The site on this PadR family transcriptional regulator from Bacillota posed a mixed chemical problem: a binder had to cover small nonpolar residues and aromatic rings on a mostly helical surface while accommodating the glutamates and arginines among them.

Target sequence: MSEVYLEKSYWVGLIKMSLSRLFILRVLYEEPLHGYEISKRIDVITKGCCAPTEGALYPVLHEFAEGGYLNCQTQVVDGRQRKVYSITKKGEEAYRVAIEAWEETAKALLKAKKSL

Starting minibinder, 81 residues: MTIKEKAEELIEVFEELIEELKDDPFMRMLLKEQLKQARYYRDFGDEDDPEIAEAFEFLYAYAQEIIDMGRRILEEQRRNQ

Folding the sequences together gives this model.
Amino acid sequence: MSEVYLEKSYWVGLIKMSLSRLFILRVLYEEPLHGYEISKRIDVITKGCCAPTEGALYPVLHEFAEGGYLNCQTQVVDGRQRKVYSITKKGEEAYRVAIEAWEETAKALLKAKKSL
Amino acid sequence: MTIKEKAEELIEVFEELIEELKDDPFMRMLLKEQLKQARYYRDFGDEDDPEIAEAFEFLYAYAQEIIDMGRRILEEQRRNQ
Repeated sequence: MSEVYLEKSYWVGLIKMSLSRLFILRVLYEEPLHGYEISKRIDVITKGCCAPTEGALYPVLHEFAEGGYLNCQTQVVDGRQRKVYSITKKGEEAYRVAIEAWEETAKALLKAKKSL
Repeated sequence: MTIKEKAEELIEVFEELIEELKDDPFMRMLLKEQLKQARYYRDFGDEDDPEIAEAFEFLYAYAQEIIDMGRRILEEQRRNQ
């Protein structure tokens, strides 16, 4: 149990739980996306850090849509029905708040690294 | 088993483990997040939507690993008492 703090996976899990919602808003801030693209895009831009788990994606998208942070529309793409998510003005505001909240943490982390 | 039936099974196990792991805040937090996800699939898991069905398969597989981890932690706690 106390050995868990030596495992990178423990720390990565905490980061994913805290940051995946921010990065969902981030990628949708740039353009509307299909659900399957959201996790892939986050994975690319965060280099594997912060994409939600596959099982968590749709529950989080649902939560954001219920709260008015995203719109969800069904489209036919290549003969298949797919849900397209787009950020709302409320979602853009939430994204800006989230960036502000994490900016100070990022500065503190970079300072801590310099002391190694 | 349907997505709803599997999700209901997971919910029961998660609720039990959360009650029994009162002294492990990280595991409780992880189980509570999994519980929230399972409840989504119980209520909204559309088996005819291939993206939802695939996402649930990942959740279900990961849930087994989390349940195994929680049970091992409980066994260790009981032996150290």

All structures were modeled, and every binding effect is a prediction rather than a measurement. Each round mutated the parent, the best design so far, and only improvements were carried forward. Residues belong to the binder unless assigned to the target.

Round 1 made Phe58→Ser in helix 3, removing a ring that lay against target Glu54. The mutation was predicted to be neutral for binding. Serine only grazed the target, but binder Glu54 and Ala55 now met target Glu54, perhaps compensating.

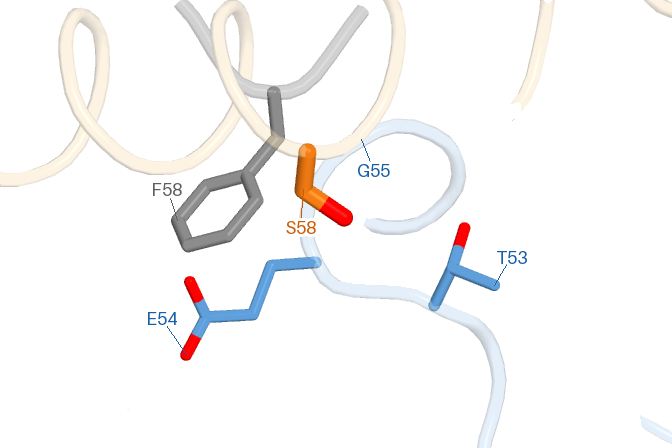
Phe58→Ser near target Thr53, Glu54 and Gly55, with the old side chain gray, the new one orange and target residues blue. Each close-up shows one of several predicted models, with close polar atoms joined by dashes; a bond that most other predictions lack is treated as absent in the text.

Round 2 combined Phe26→Met/Ala55→Asn/Gln77→Lys. Phe26 had touched target Tyr10 and Leu14, Ala55 had touched target Tyr58, and Gln77 had no steady partner. All told, the variant was predicted to bind no differently. Met26 kept target Leu14, Asn55 shifted to target Glu54, and Glu33 gained target Met17, suggesting an even trade.

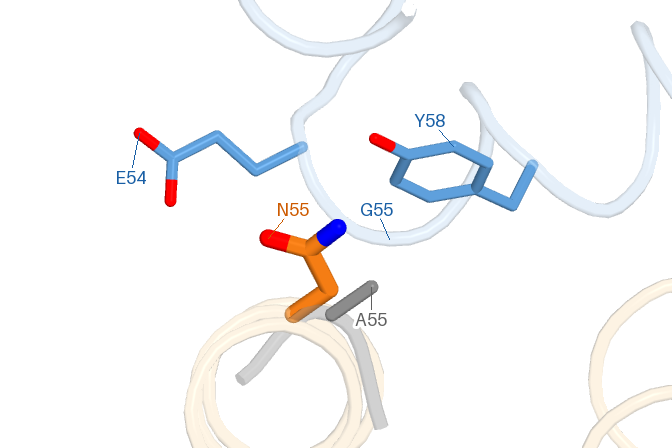
Ala55→Asn near target Glu54, Gly55 and Tyr58.

Round 3 tested Asp24→Ile/Tyr41→Leu/Phe44→Tyr. Loop residue Asp24 had grazed target Met1. In helix 2, Tyr41 had covered target Gly55 and Pro59, hydrogen-bonding to the glycine backbone, while Phe44 met target His62. Predicted binding worsened sharply, and no reliable pose emerged. Leucine cannot supply that hydrogen bond, one possible cause among the three changes.

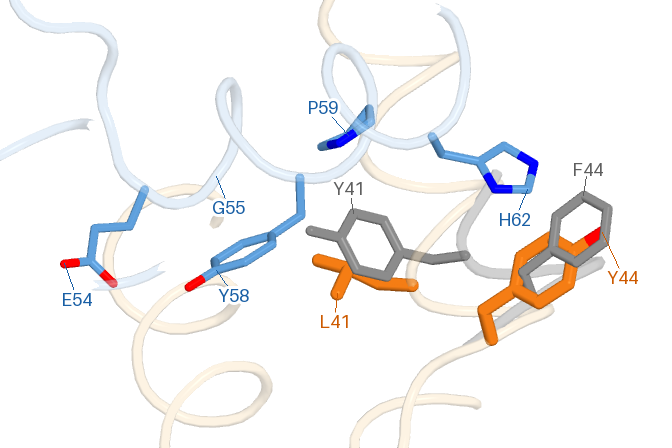
Tyr41→Leu/Phe44→Tyr with target Glu54, Gly55, Tyr58, Pro59 and His62.

Round 4 made Arg39→Lys at a helix 2 position without steady target contact. Its computed effect was affinity-neutral. Lysine preserved the charge and also stayed unengaged, and contacts gained elsewhere brought no clear benefit.

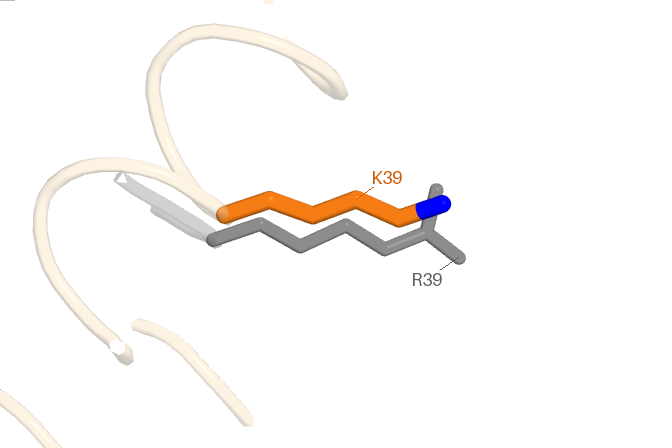
Arg39→Lys, with no target residue close enough to draw.

Round 5 isolated Phe44→Tyr, opposite target His62. It was predicted to be neutral for binding. Tyrosine kept the contact, so the added hydroxyl alone was unlikely to explain round 3.

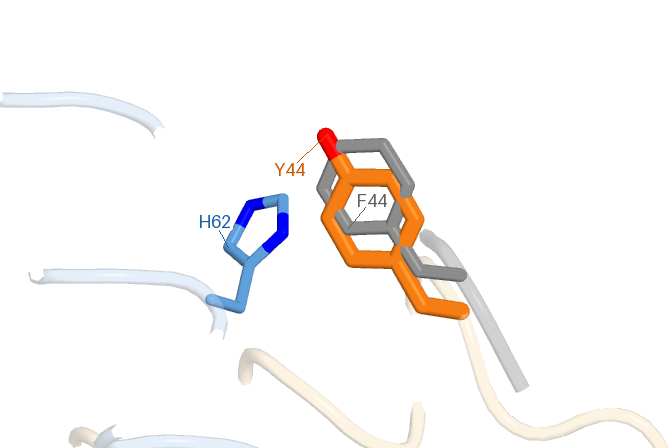
Phe44→Tyr beside target His62.

Round 6 introduced Phe26→Arg/Met29→Tyr/Leu59→Arg. On the target, Phe26 had contacted Tyr10 and Leu14, Met29 had contacted Met17, and Leu59 had contacted Gly55. Overall, the variant was predicted to bind far more weakly. It could not be placed with confidence, possibly because two new charges and a bulky ring fitted these largely nonpolar contacts poorly.

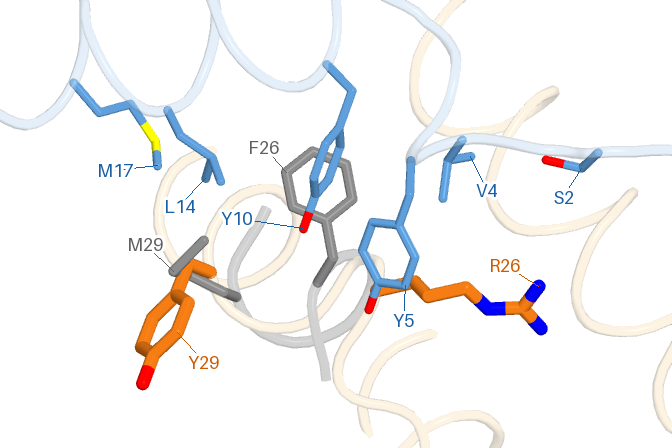
Phe26→Arg/Met29→Tyr with target residues including Tyr10, Leu14 and Met17.

Round 7 paired Tyr41→Leu/Gln77→Tyr, changing the partner of target Gly55 and Pro59 along with an unengaged position. Modeled binding worsened greatly, leaving no dependable pose. Tyr41→Leu was shared with round 3, making it the likely cause, although it was not tested alone.

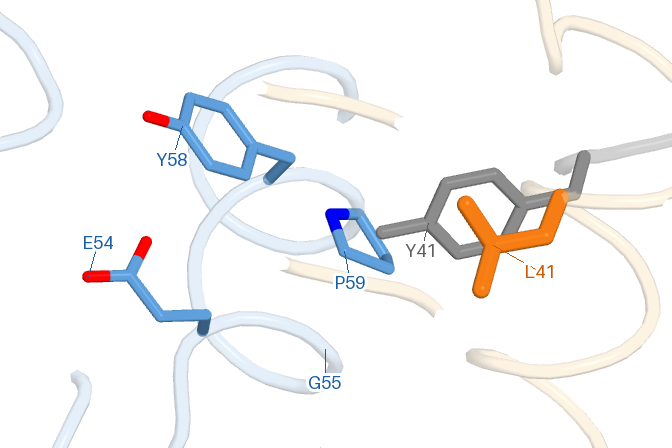
Tyr41→Leu with target Glu54, Gly55, Tyr58 and Pro59.

Round 8 made Gln37→Phe in helix 2, where glutamine had rested on target Ala56 and Pro59. The computed effect was affinity-enhancing, and the variant became the parent. Phenylalanine kept both contacts and reached target Val60. A flat ring probably covered this nonpolar patch better than a flexible polar chain.

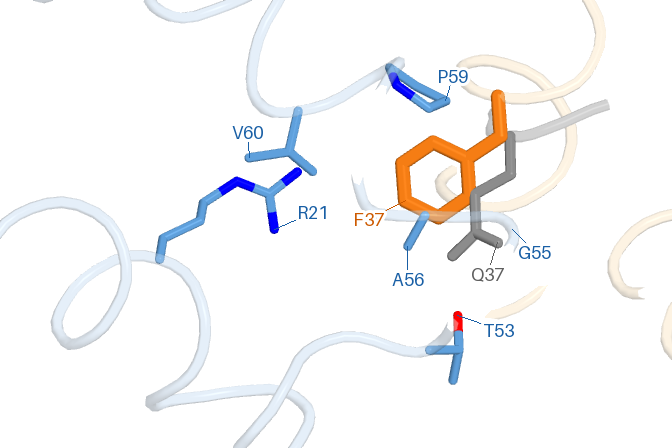
Gln37→Phe with target residues including Ala56, Pro59 and Val60.

Round 9 combined Phe26→Gly/Leu59→Ser/Ile73→Met. In this parent, Phe26 met target Leu14 and Met17, Leu59 grazed target Gly55, and Ile73 had no stable contact. The set was predicted to be favorable for binding and became the parent. Ser59 settled against target Gly55, Met73 reached target Ser2 and Val4, and Asp24 hydrogen-bonded to target Tyr5 and Tyr10, although Glu51 and Ala55 lost some packing. Smaller side chains at 26 and 59 may have let the binder reseat, but no single mutation could be credited.

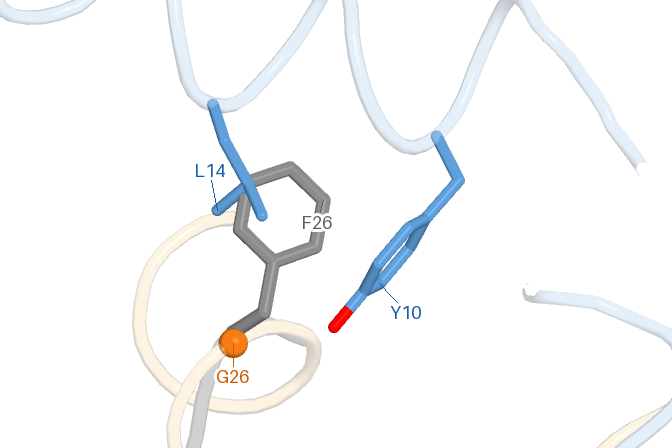
Phe26→Gly near target Tyr10 and Leu14, with the old binder laid onto the new pose.

Round 10 made Glu54→Lys in helix 3, reversing a negative charge close to the target's own Glu54. On balance, the variant was expected to bind no differently. Lysine barely reached that glutamate, and relieving the repulsion was apparently insufficient by itself.

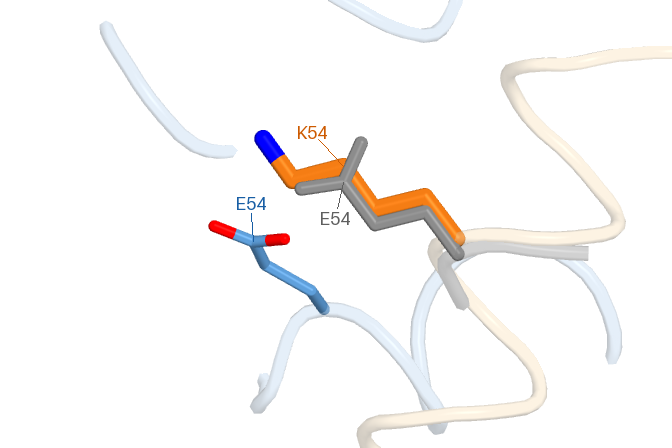
Binder Glu54→Lys near target Glu54.

Round 11 tested Glu33→Phe/Ile52→Gln/Glu65→Asp. Glu33 had touched target Met17 and formed a salt bridge with target Arg21, Ile52 had rested on target Tyr58, and Glu65 had no steady partner. Predicted binding worsened severely, with no credible pose. Losing the salt bridge or making position 52 polar could each have contributed.

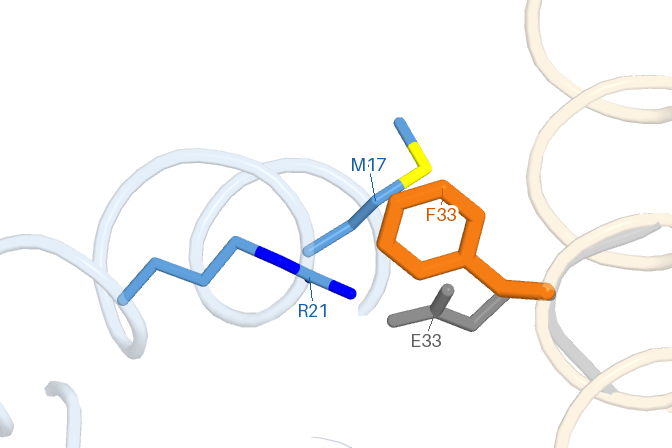
Glu33→Phe with target Met17 and Arg21.

Round 12 introduced Gly26→Glu/Tyr40→Asp. Gly26 had skimmed target Tyr10 and Leu14, while Tyr40 had spanned target Tyr58, Pro59 and His62. The computed effect was strongly affinity-reducing, and the binder's placement became uncertain. Aspartate probably could not replace the ring's broad surface, though glutamate at 26 may also have interfered.

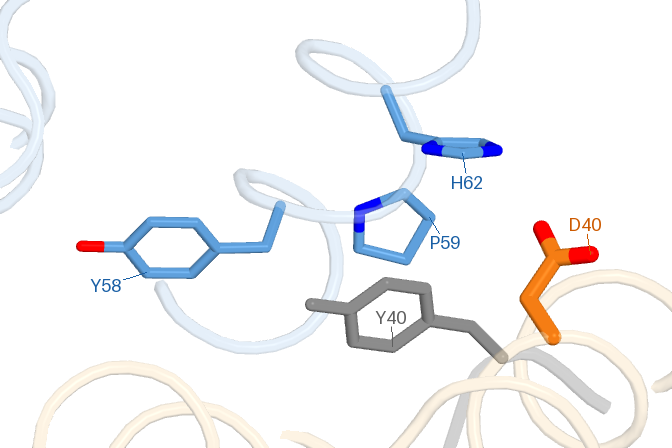
Tyr40→Asp with target Tyr58, Pro59 and His62.

Round 13 paired Phe37→Glu/Met69→His. Phe37 had covered target Ala56, Pro59 and Val60, and Met69 in helix 3 had touched target Val4, Ser9 and Tyr10. The pair was predicted to be unfavorable for binding. Glu37 contacted target Gly55 and Ala56, and His69 retained only target Val4. Reduced nonpolar coverage at either position was a plausible reason.

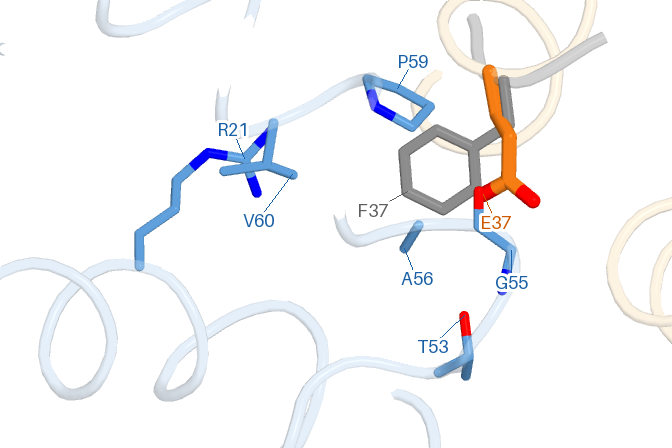
Phe37→Glu with target residues including Gly55, Ala56, Pro59 and Val60.

Round 14 made Lys36→Asn/Tyr41→Gln. Lys36 had formed a salt bridge with target Glu63 while lying near target Arg21, and Tyr41 had engaged target Pro59 and the Gly55 backbone. All told, the variant was predicted to bind much more weakly. No reliable pose was found, consistent with a need for Tyr41, although the lost salt bridge could also have mattered.

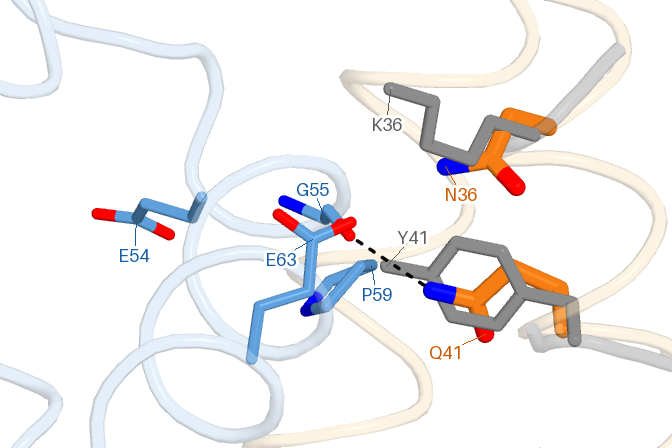
Lys36→Asn/Tyr41→Gln with target Glu54, Gly55, Pro59 and Glu63.

Round 15 tested Phe37→His/Met73→Ile, altering the ring over target Ala56, Pro59 and Val60 and the side chain against target Ser2 and Val4. Modeled binding held. His37 kept target Ala56 and Pro59, Ile73 kept target Val4, and Asp24 lost some contacts. A ring at 37 therefore seemed more important than reaching target Val60.

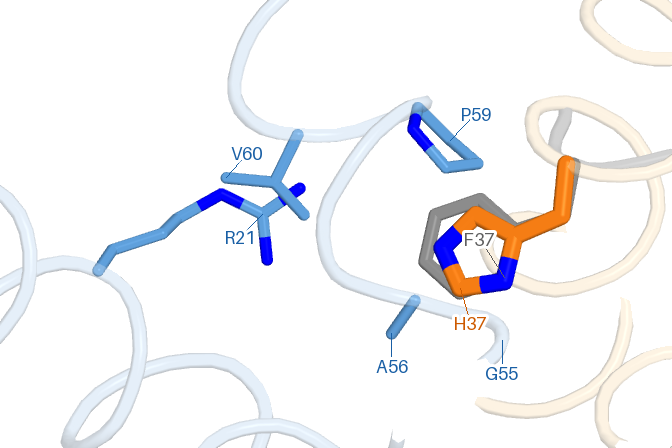
Phe37→His with target Arg21, Gly55, Ala56, Pro59 and Val60.

Round 16 introduced Phe44→Leu/Phe58→Lys, replacing rings that had touched target His62 and Glu54, respectively. The computed effect was affinity-reducing. Lys58 formed a salt bridge with target Glu54, but Leu44 made no lasting contact. Because position 58 had tolerated serine in an earlier parent, losing the ring at 44 was the likelier cause.

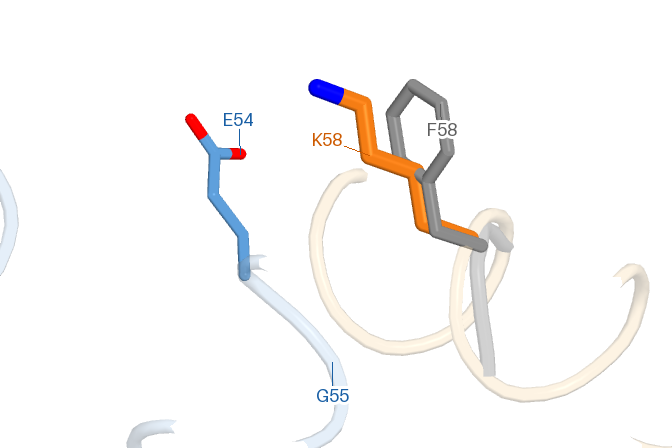
Phe58→Lys near target Glu54 and Gly55.

Round 17 combined Glu54→Lys/Tyr62→Glu in helix 3. Binder Glu54 had faced the like charge of target Glu54, and Tyr62 had brushed target Gly13. The pair was predicted to be favorable for binding and became the parent. Glu62 hydrogen-bonded to target Thr53, while Lys54 made only marginal contact. Since Glu54→Lys alone had been neutral, the gain probably came from Glu62, by itself or together with the lysine.

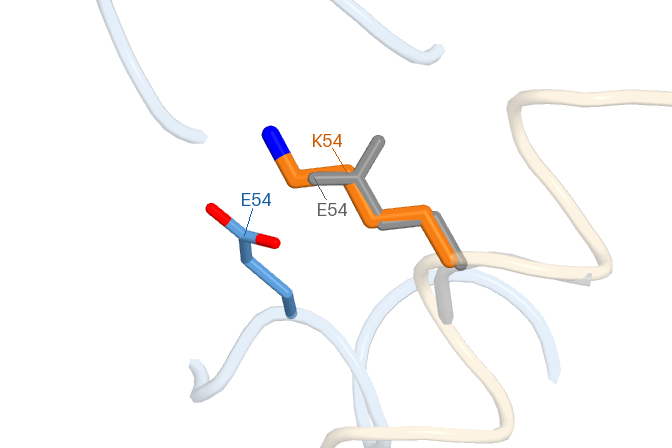
Binder Glu54→Lys beside target Glu54.

Round 18 made Met27→Trp in helix 2, where methionine had lightly touched target Tyr10. Overall, the variant was predicted to bind more weakly. Tryptophan found no steady partner, Asp24 lost its packing against target Tyr5 and its hydrogen bond to target Tyr10, and Leu30 left target Leu14. The bulky ring may have displaced this end of the binder.

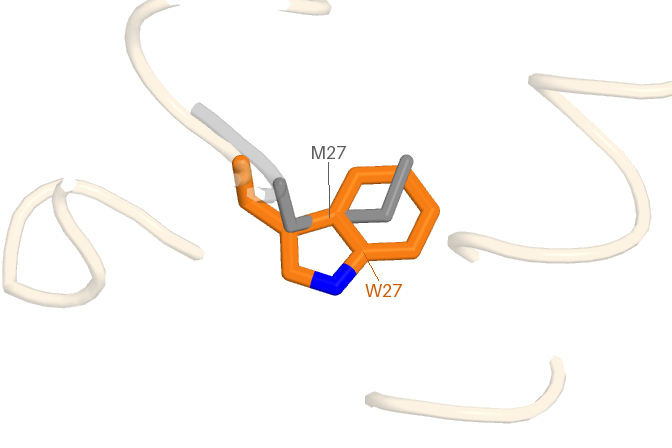
Met27→Trp, with the old binder laid onto the new pose and no target residue close enough to draw.

The best design came from round 17 and carried Phe26→Gly/Gln37→Phe/Glu54→Lys/Leu59→Ser/Tyr62→Glu/Ile73→Met. It was predicted to bind far better than the starting design, through a confidently modeled interface.

Final sequence: MTIKEKAEELIEVFEELIEELKDDPGMRMLLKEQLKFARYYRDFGDEDDPEIAKAFEFSYAEAQEIIDMGRRMLEEQRRNQ

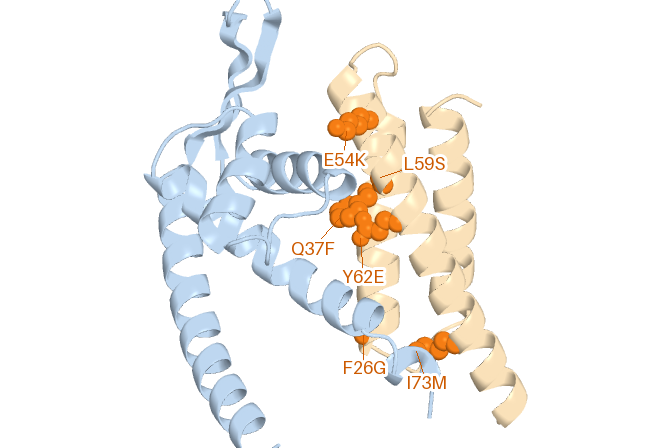
The final complex, with the target pale blue, the binder pale orange and side chains that differ from the start as orange spheres.

The predictions favored an aromatic face on helix 2, spanning target Gly55 to His62: phenylalanine or possibly histidine at 37, Tyr40 for broad packing, Tyr41 for its backbone hydrogen bond, and phenylalanine or tyrosine at 44. Around this face, the best model retained salt bridges from Glu33, Lys36 and Glu51 to target Arg21, Glu63 and Arg82, respectively, and added a hydrogen bond from Glu62 to target Thr53. Small residues at 26 and 59 were favored as a set with Met73, while Asp24, Leu30 and Met69 helped hold the target's N-terminal region. Position 58 appeared more permissive.

The predictions disfavored tryptophan at 27. On the less direct evidence of combined mutations, they also argued against removing the rings at 40, 41 and 44, breaking the salt bridges at 33 and 36, or placing charges at 26, 37 and 59.